Designing a nanobody against STER_0477

The target is STER_0477, a UPF0346 family protein from Streptococcus thermophilus. The binder is a nanobody, the single variable domain of a heavy-chain antibody.

Target sequence: MRKSFYTWLMAQRNPKSNEPVAILADLAFEDSTFPKHTDDFEEVSRYLEDHASFSFNLGQFDQIWEDYLAH

Starting nanobody sequence: QVQLVESGGGSVQAGGSLRLSCAASGSVSSIKIMGWFRQAPGKEREGVAALIVNSDFTYYADSVKGRFTVSLDNAKNTVYLQMNSLKPEDTALYYCAAGLRLSFRLGRVEEYDYWGQGTQVTVSA

Backbone model:
Amino acid sequence: MRKSFYTWLMAQRNPKSNEPVAILADLAFEDSTFPKHTDDFEEVSRYLEDHASFSFNLGQFDQIWEDYLAH
Amino acid sequence: QVQLVESGGGSVQAGGSLRLSCAASGSVSSIKIMGWFRQAPGKEREGVAALIVNSDFTYYADSVKGRFTVSLDNAKNTVYLQMNSLKPEDTALYYCAAGLRLSFRLGRVEEYDYWGQGTQVTVSA
């Protein structure tokens, strides 16, 4: 069974990095309501659309998700 | 501990521009988010624009999108709000705010730990 996106994302945390994946990882770490048990792109995408007040670059998120699938 | 000092407020006619500055001092390395809020007479304080430090992630209220730009000069620990095409409804006391934790919800007052005293912006018709 594939790791959840959250579990994979937490391994990408890097306090010295300004890369989008590292920032998203720290955002998710600080958010107690972030979905932690899903591997579904649409579930995570809907969460971000509904809960983030800033515009998330769709290309950046798509790239992060592709990296998740490739591991 | 963080201190925030706003400047750049004033009076302009509709269509004009102003640039607000907010200098942060103290434990500035602890700051994760910075933002601008405003409060007009008889209204609640509302988020205007905000950013996550060291990123391209920004927030703008719908009422200011395309007219206002928030930016950060890390070397000076100073956040700016460039306000263009100003309207009378932009008249308000503008506050700078800093938060110590990352948040997806950059426009919410509850996410910010430190506040400046505010700078008045007045836009005449």
């Amino acid at each position: 069974m594939r790791k959840s996106f959250y579990t994979w994302l937490m391994a990408q945390r890097n306090p010295k990095s300004n890369e989008p994946v590292a920032i998203l990882a720290d955002l998710a770490f600080e958010d107690s309501t972030f979905p932690k048990h899903t591997d579904d792109f649409e579930e995570v995408s809907r969460y971000l659309e509904d809960h983030a007040s800033f515009s998330f670059n769709l290309g950046q998120f798509d790239q992060i998700w592709e990296d998740y699938l490739a591991h | 501990q963080v201190q925030l000092v706003e400047s750049g407020g004033g009076s302009v006619q509709a269509g004009g521009s102003l640039r607000l500055s907010c200098a942060a001092s103290g434990s500035v390395s602890s700051i994760k988010i910075m933002g601008w809020f405003r409060q007009a007479p008889g209204k609640e304080r509302e988020g205007v624009a905000a950013l996550i430090v060291n990123s391209d992630f920004t927030y703008y209220a719908d009422s200011v999108k395309g007219r206002f730009t928030v930016s950060l000069d890390n070397a000076k620990n100073t956040v700016y709000l460039q306000m263009n095409s100003l309207k009378p409804e932009d008249t308000a006391l503008y506050y700078c705010a800093a938060g110590l934790r990352l948040s997806f919800r950059l426009g919410r007052v509850e996410e910010y730990d430190y506040w400046g005293q505010g700078t008045q912006v007045t836009v005449s018709a």

Residues are numbered sequentially along each chain, not by an antibody numbering scheme. The target site combines helices and loops. The helical part includes nonpolar P20, I23, L24, L27, A28 and L48, along with Y47, H51, Q60 and the acidic D26 and E30. The loops contribute N18, D31, T33, F34 and the stretch from A52 to N57, which contains the aromatic F54 and F56.

All structures and binding effects described here are inferred by computation, and none has been observed experimentally. Each variant is made from the parent sequence, meaning the best design so far, and is compared with it. Mutations always refer to the nanobody. The first parent is the starting sequence, which the modelling cannot place on the target with confidence.

1. N54Q, in CDR2, is predicted to be deleterious. Glutamine keeps the amide of asparagine but holds it one methylene farther from the backbone. Neither the parent nor the variant has a reliable position on the target, so there are no contacts to explain the loss. The parent sequence stays as it is.

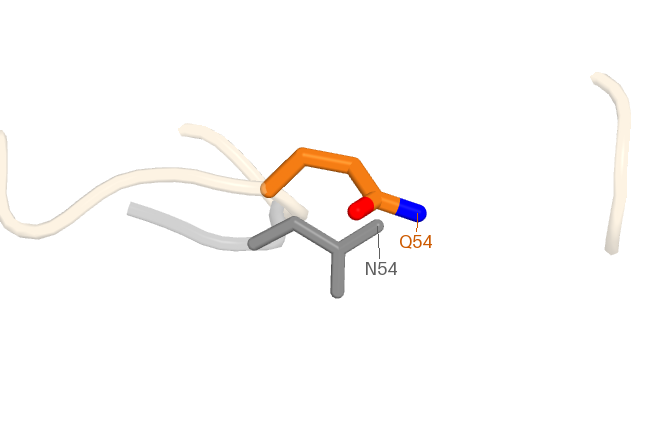
N54Q with the old binder laid onto the new pose and no target residue near enough to draw; in close-ups, old side chains are gray, new ones orange and target residues blue. Each close-up shows one of several predicted models, with close polar atoms joined by dashes; some don't hold up in repeat predictions, and the text doesn't count them.

2. F104Y+R105Q, in CDR3, is predicted to be neutral. The first mutation adds a hydroxyl to an aromatic ring, and the second replaces a positive charge with an uncharged amide. The placement is uncertain before and after, so the tie says little about what either side chain could do in a defined interface. The pair is not carried forward.

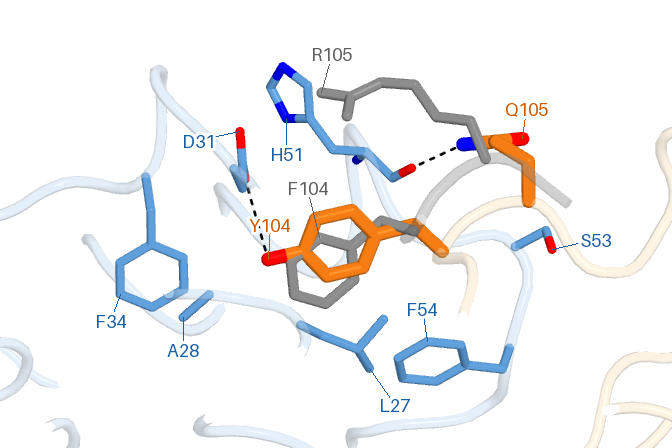
F104Y+R105Q, shown with target residues including L27, D31, F34, H51 and F54.

3. With L102H, the modelled interaction gets weaker. A nonpolar, branched side chain in CDR3 becomes a polar imidazole ring. Lost hydrophobic character is one possible cause, but there is no dependable model of the complex to check this against. The parent keeps its leucine.

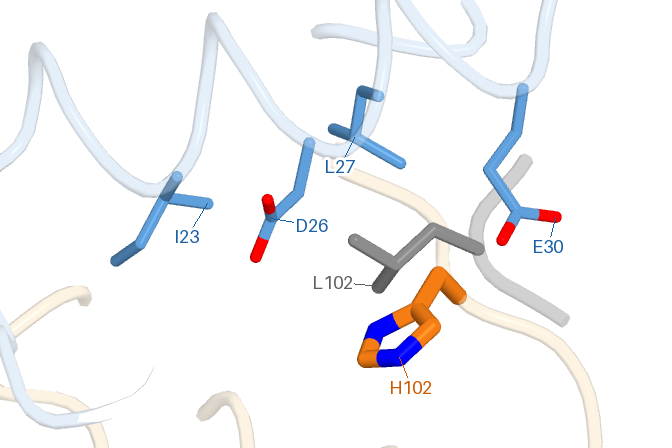
L102H, shown with target I23, D26, L27 and E30.

4. The S103F variant is predicted to bind worse. A small polar residue in CDR3 gives way to a large aromatic one, which generally helps only when it has a complementary surface to rest against. The binder's orientation remains unresolved, leaving the cause unknown, and the mutation is dropped.

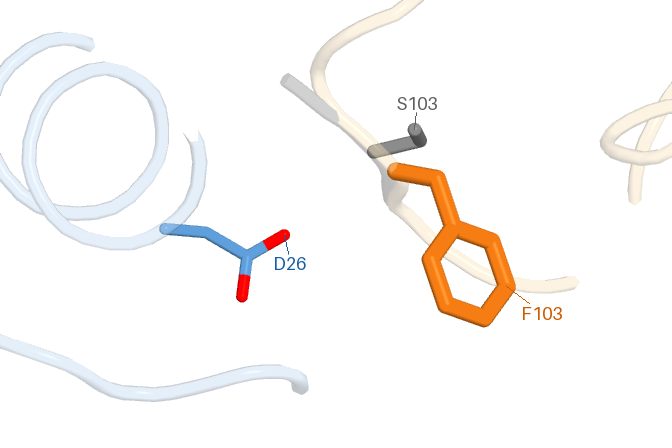
S103F and target D26, with the old binder laid onto the new pose.

5. For F104L+G107L, predicted binding is weaker. The pair removes an aromatic ring from CDR3 and puts a bulky side chain on a glycine, narrowing the backbone conformations open to the loop. Either change could be responsible, and no trustworthy contacts distinguish them. Neither is kept.

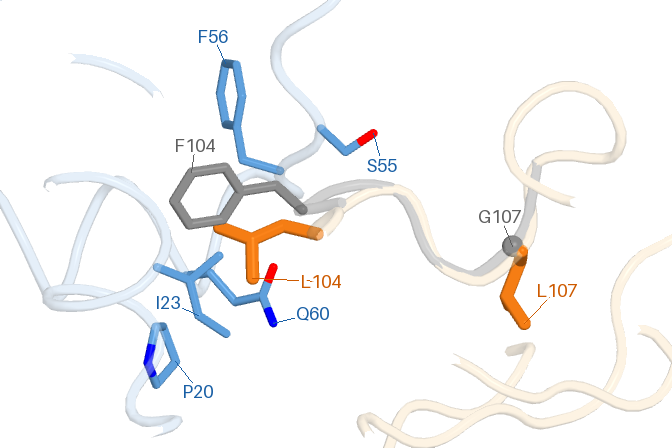
F104L+G107L near target P20, I23, S55, F56 and Q60, with the old binder laid onto the new pose.

6. I52T, in CDR2, is predicted to be deleterious. Threonine branches at the beta carbon as isoleucine does, but it is smaller and more polar. The modelling again settles on no particular complex, so the result cannot be traced to a target residue. Binder I52 stays.

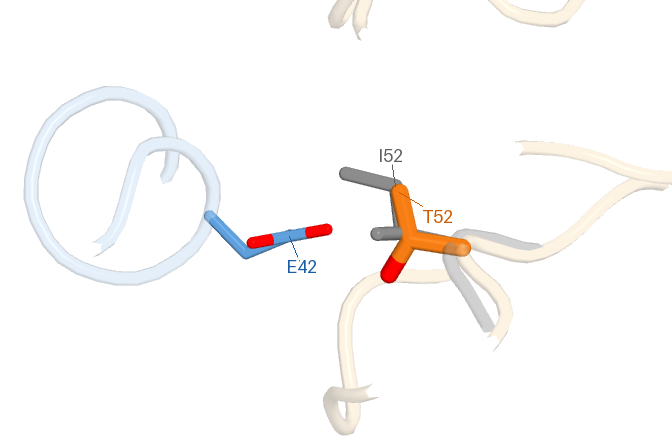
I52T and target E42, with the old binder laid onto the new pose.

7. F57Y+G107A makes the modelled interaction weaker. These are small additions, a hydroxyl on a CDR2 ring and a methyl group in CDR3. Because they arrive together and neither design docks convincingly, the loss cannot be assigned to one of them. The parent sequence is unchanged.

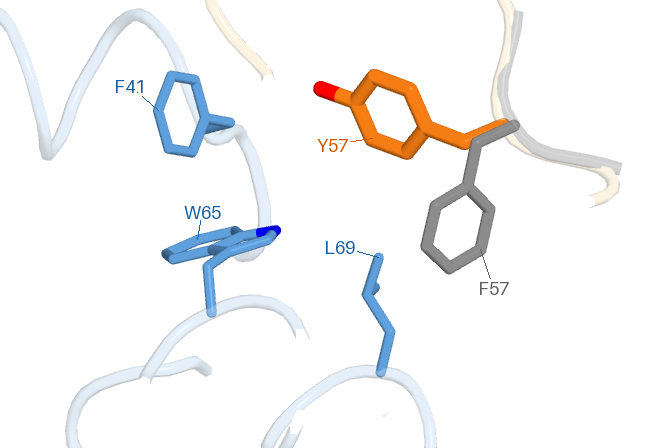
F57Y near target F41, W65 and L69, with the old binder laid onto the new pose.

8. The combination L102P+F104Y is predicted to bind worse. Proline restricts the backbone and removes an amide hydrogen, which may alter the shape of CDR3. F104Y also appears in the neutral variant 2, but with a different partner, so proline is only a suspect. The placement is still uncertain, and both mutations are set aside.

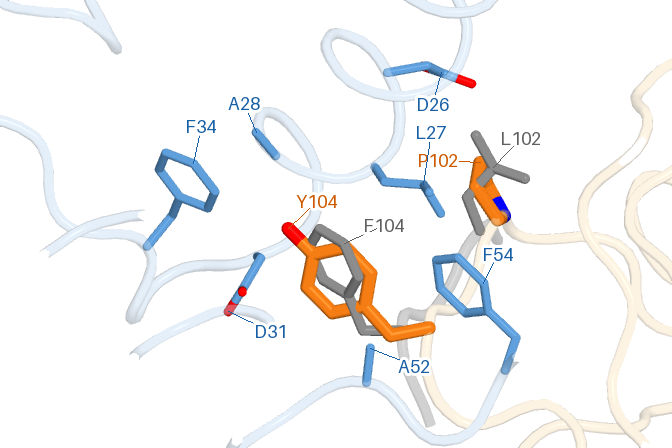
L102P+F104Y, shown with target residues including D26, L27, D31, F34 and F54.

9. Predicted binding is weaker with L102I. Isoleucine matches leucine in size and is similarly hydrophobic, but it branches closer to the backbone. This hints that hydrophobicity alone is not enough at binder position 102, although there are no reliable contacts to support the idea. The starting sequence remains the parent.

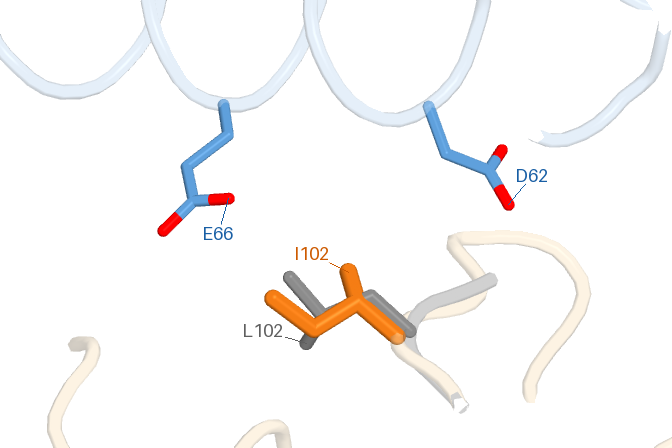
L102I near target D62 and E66, with the old binder laid onto the new pose.

10. S55Y, in CDR2, is predicted to be beneficial. Whereas the parent has no settled position, this variant has a well-defined one, with binder Y55 lying against target N18 and I23. Tyrosine keeps a hydroxyl while offering much more nonpolar surface than serine, and contact with the hydrophobic I23 plausibly helps to anchor the loop. S55Y enters the parent sequence, and later mutations can be read against this modelled interface.

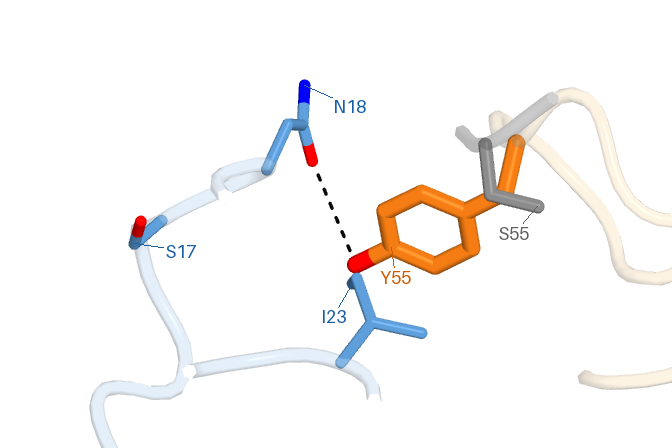
S55Y, shown with target S17, N18 and I23.

11. With F104K+R105H, the modelled interaction gets much weaker. In the parent, binder F104 sits among target L24, L27, D31, F34, L48, A52 and F54, and its backbone hydrogen bonds to target S53. Binder R105 forms a salt bridge with target D31, hydrogen bonds to T33 and Y47, and rests against H51. After the mutations, the complex can no longer be modelled with confidence. A charged lysine is probably a poor occupant for a largely hydrophobic pocket, while histidine is shorter than arginine and usually uncharged. Their separate costs are unknown, and the pair is discarded.

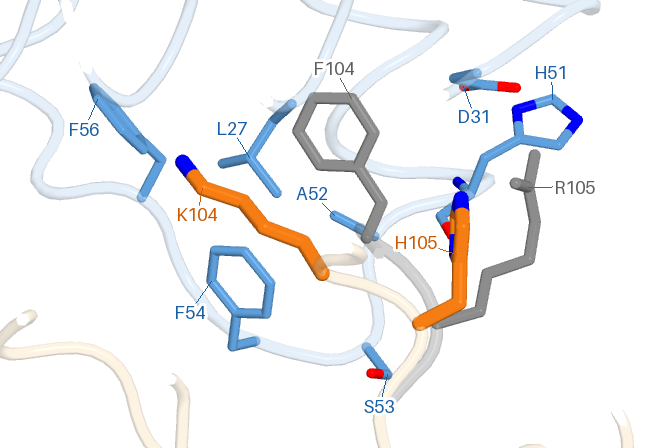
F104K+R105H with the variant laid onto the earlier design's pose, among target residues including L27, D31, H51, S53 and F54.

12. The F57W+G107H variant is predicted to bind better. Binder F57 contacts target I23, F54 and F56. Tryptophan keeps these contacts, extends to L27 and hydrogen bonds to Q60, as its larger ring system and indole NH allow. In CDR3, binder G107 only grazes target S53, whereas H107 rests against it. Binder F104 also gains contact with target F56. Both mutations add contacts, so neither can take sole credit. The loss with tyrosine and alanine at these positions in variant 7, on an earlier parent, cautions that added size need not help. Both mutations join the parent sequence.

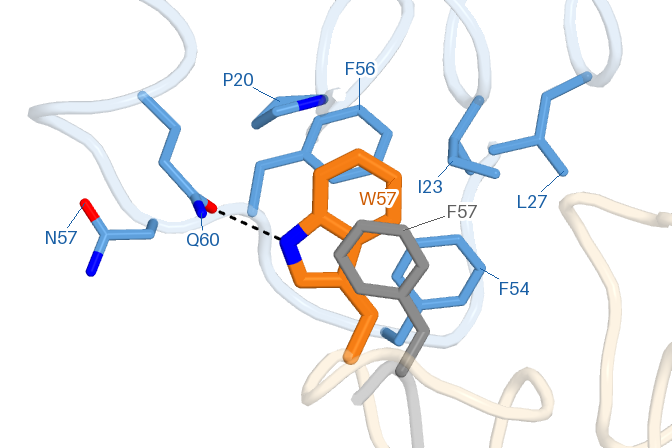
F57W, shown with target residues including I23, L27, F54, F56 and Q60.

13. For Y55T, predicted binding is stronger. In the current parent, binder Y55 touches target P20 and hydrogen bonds to Q60, a different arrangement from that in variant 10. Threonine gives up both interactions and lies against target I23 instead, while the neighboring binder N54 gains contact and a hydrogen bond with target N18. The smaller side chain may let CDR2 settle more comfortably. Tyrosine and threonine each improve on the residue they replace, and each touches I23 when introduced, which suggests that some nonpolar contact here is useful but a large ring is unnecessary. Y55T is carried forward.

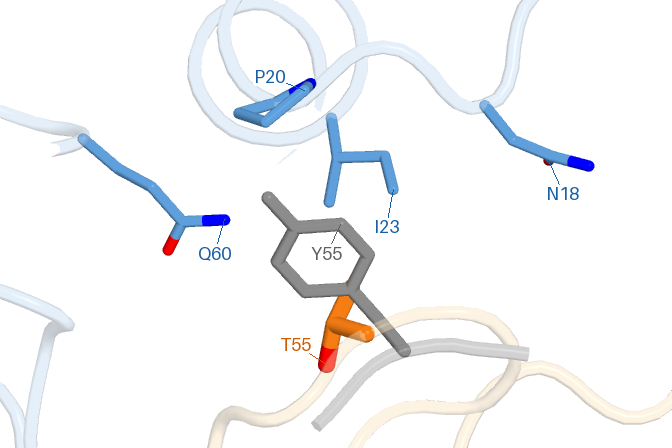
Y55T, shown with target N18, P20, I23 and Q60.

14. N54D+F104L is predicted to be strongly deleterious. Binder N54 hydrogen bonds to target N18, but aspartate, which lacks the amide NH2, makes only glancing contact with N18 and I23. Leucine at binder position 104 preserves the backbone hydrogen bonds to target S53 and the contacts with L27, D31, A52 and F54. However, it no longer reaches L24, A28, F34 or L48, and binder R105 loses its hydrogen bond to target Y47. Leucine appears too small to fill the pocket, though the loss at N18 may also contribute. The parent retains N54 and F104.

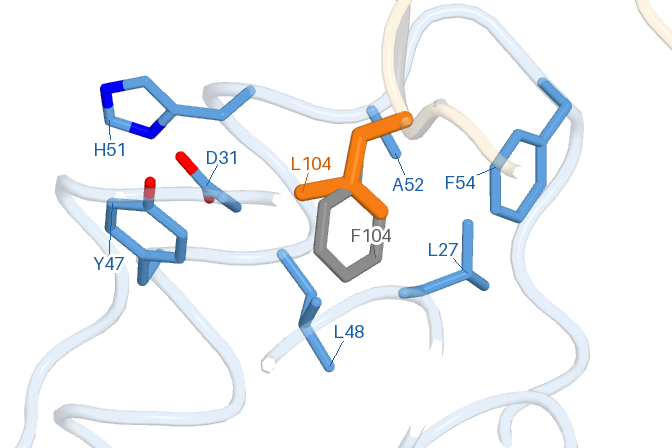
F104L, shown with target residues including L27, D31, L48, A52 and F54.

15. T58L+L106I makes the modelled interaction stronger. The mutated residues themselves show no change in contacts. Binder position 58 keeps its backbone-to-backbone hydrogen bond with target S55, and position 106 keeps its backbone hydrogen bond to target S53 and its contact with F54. The difference appears next door, where binder H107 gains hydrogen bonds to target S53 through both its backbone and its side chain. A subtle adjustment of the loops could account for this, but the contacts do not reveal which mutation causes it. Both are adopted.

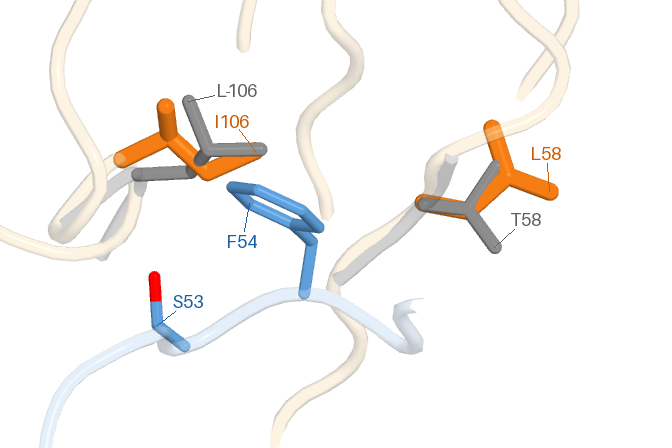
T58L+L106I, shown with target S53 and F54.

16. The variant carrying W57M+R105H is predicted to bind far worse. Methionine at binder position 57 still touches target I23, F54 and F56, but it loses tryptophan's contacts with P20, L27 and Q60, including the hydrogen bond to Q60. Histidine at binder position 105 stays against target H51 and hydrogen bonds to its backbone, but gives up the salt bridge to D31 and the hydrogen bonds to T33 and Y47. Binder F104 also loses contact with target A28, and binder H107 loses its backbone hydrogen bond to target S53. R105H is common to this large loss and that of variant 11, which suggests that arginine's reach and charge matter in this arrangement, although it is never changed alone. The parent sequence stands.

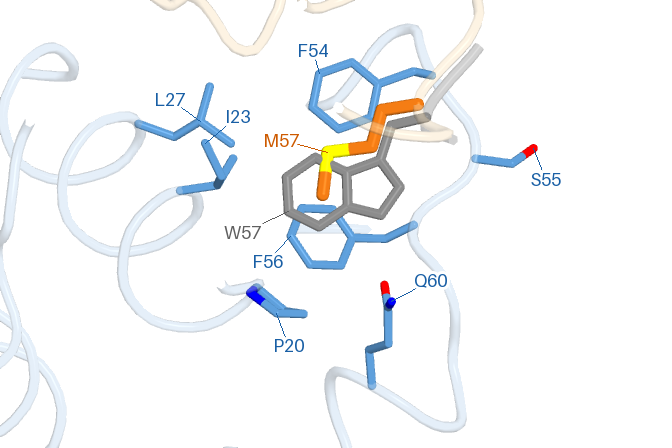
W57M, shown with target residues including P20, I23, L27, F54, F56 and Q60.

17. L102Y is predicted to be beneficial. Binder L102 lies against target D26 and L27, and tyrosine keeps both contacts while also reaching I23. Its long, flat side chain probably covers more of this helix face, with a hydroxyl that can tolerate solvent. Histidine, proline and isoleucine are all shorter, which is consistent with their poorer results, although they come from a parent with no defined placement and proline comes with a second mutation. L102Y is kept.

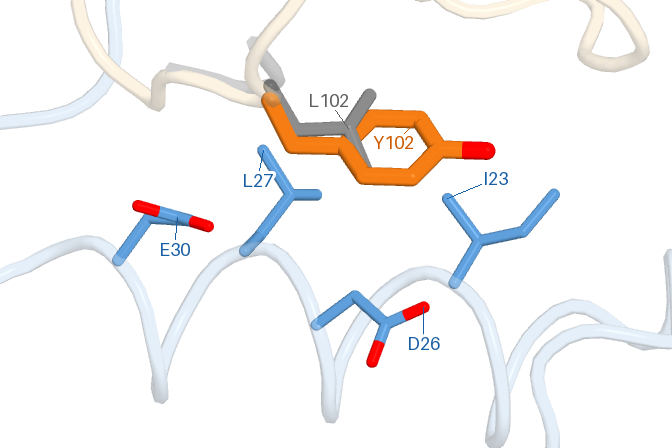
L102Y, shown with target I23, D26, L27 and E30.

Variant 17 is the best design overall. It carries S55T+F57W+T58L+L102Y+L106I+G107H relative to the start, with position 55 reached by way of tyrosine. It is predicted to bind far better than the starting nanobody, and its interface is modelled with confidence.

Final nanobody sequence: QVQLVESGGGSVQAGGSLRLSCAASGSVSSIKIMGWFRQAPGKEREGVAALIVNTDWLYYADSVKGRFTVSLDNAKNTVYLQMNSLKPEDTALYYCAAGLRYSFRIHRVEEYDYWGQGTQVTVSA

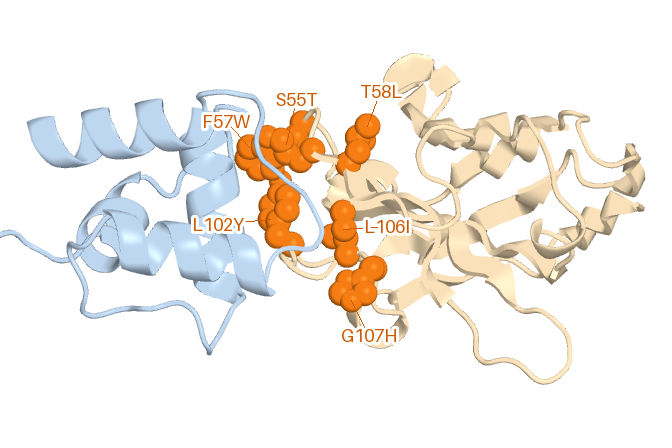
The whole final complex, with the target pale blue, the binder pale orange and the side chains that differ from the start as orange spheres.

For this target, the predictions favor large aromatic side chains on the hydrophobic surface. Phenylalanine at binder position 104 fills the pocket lined by target L24, L27, A28, F34, L48, A52 and F54. Tryptophan at binder position 57 spans target P20, I23, L27, F54 and F56 and hydrogen bonds to Q60, while tyrosine at binder position 102 covers target I23, D26 and L27. Smaller nonpolar contacts complete the patch, with binder I52 against target L27 and F54, binder I106 against target F54, and a compact threonine at binder position 55 against target I23.

Around this core, the predictions favor well-matched polar groups. Arginine at binder position 105 pairs with target D31 and hydrogen bonds to T33 and Y47. Binder N54 hydrogen bonds to target N18, and binder D56 to target N57. Target S53 is engaged by the backbone of binder F104 and I106 and by the side chains of binder H107 and Y59.

The predictions argue against a smaller or charged residue at binder position 104, histidine at 105, methionine at 57, glutamine or aspartate at 54, and threonine at 52. Most of these warnings rest on paired mutations or uncertain placements, so they are best read as support for preserving the aromatic core and its polar rim together.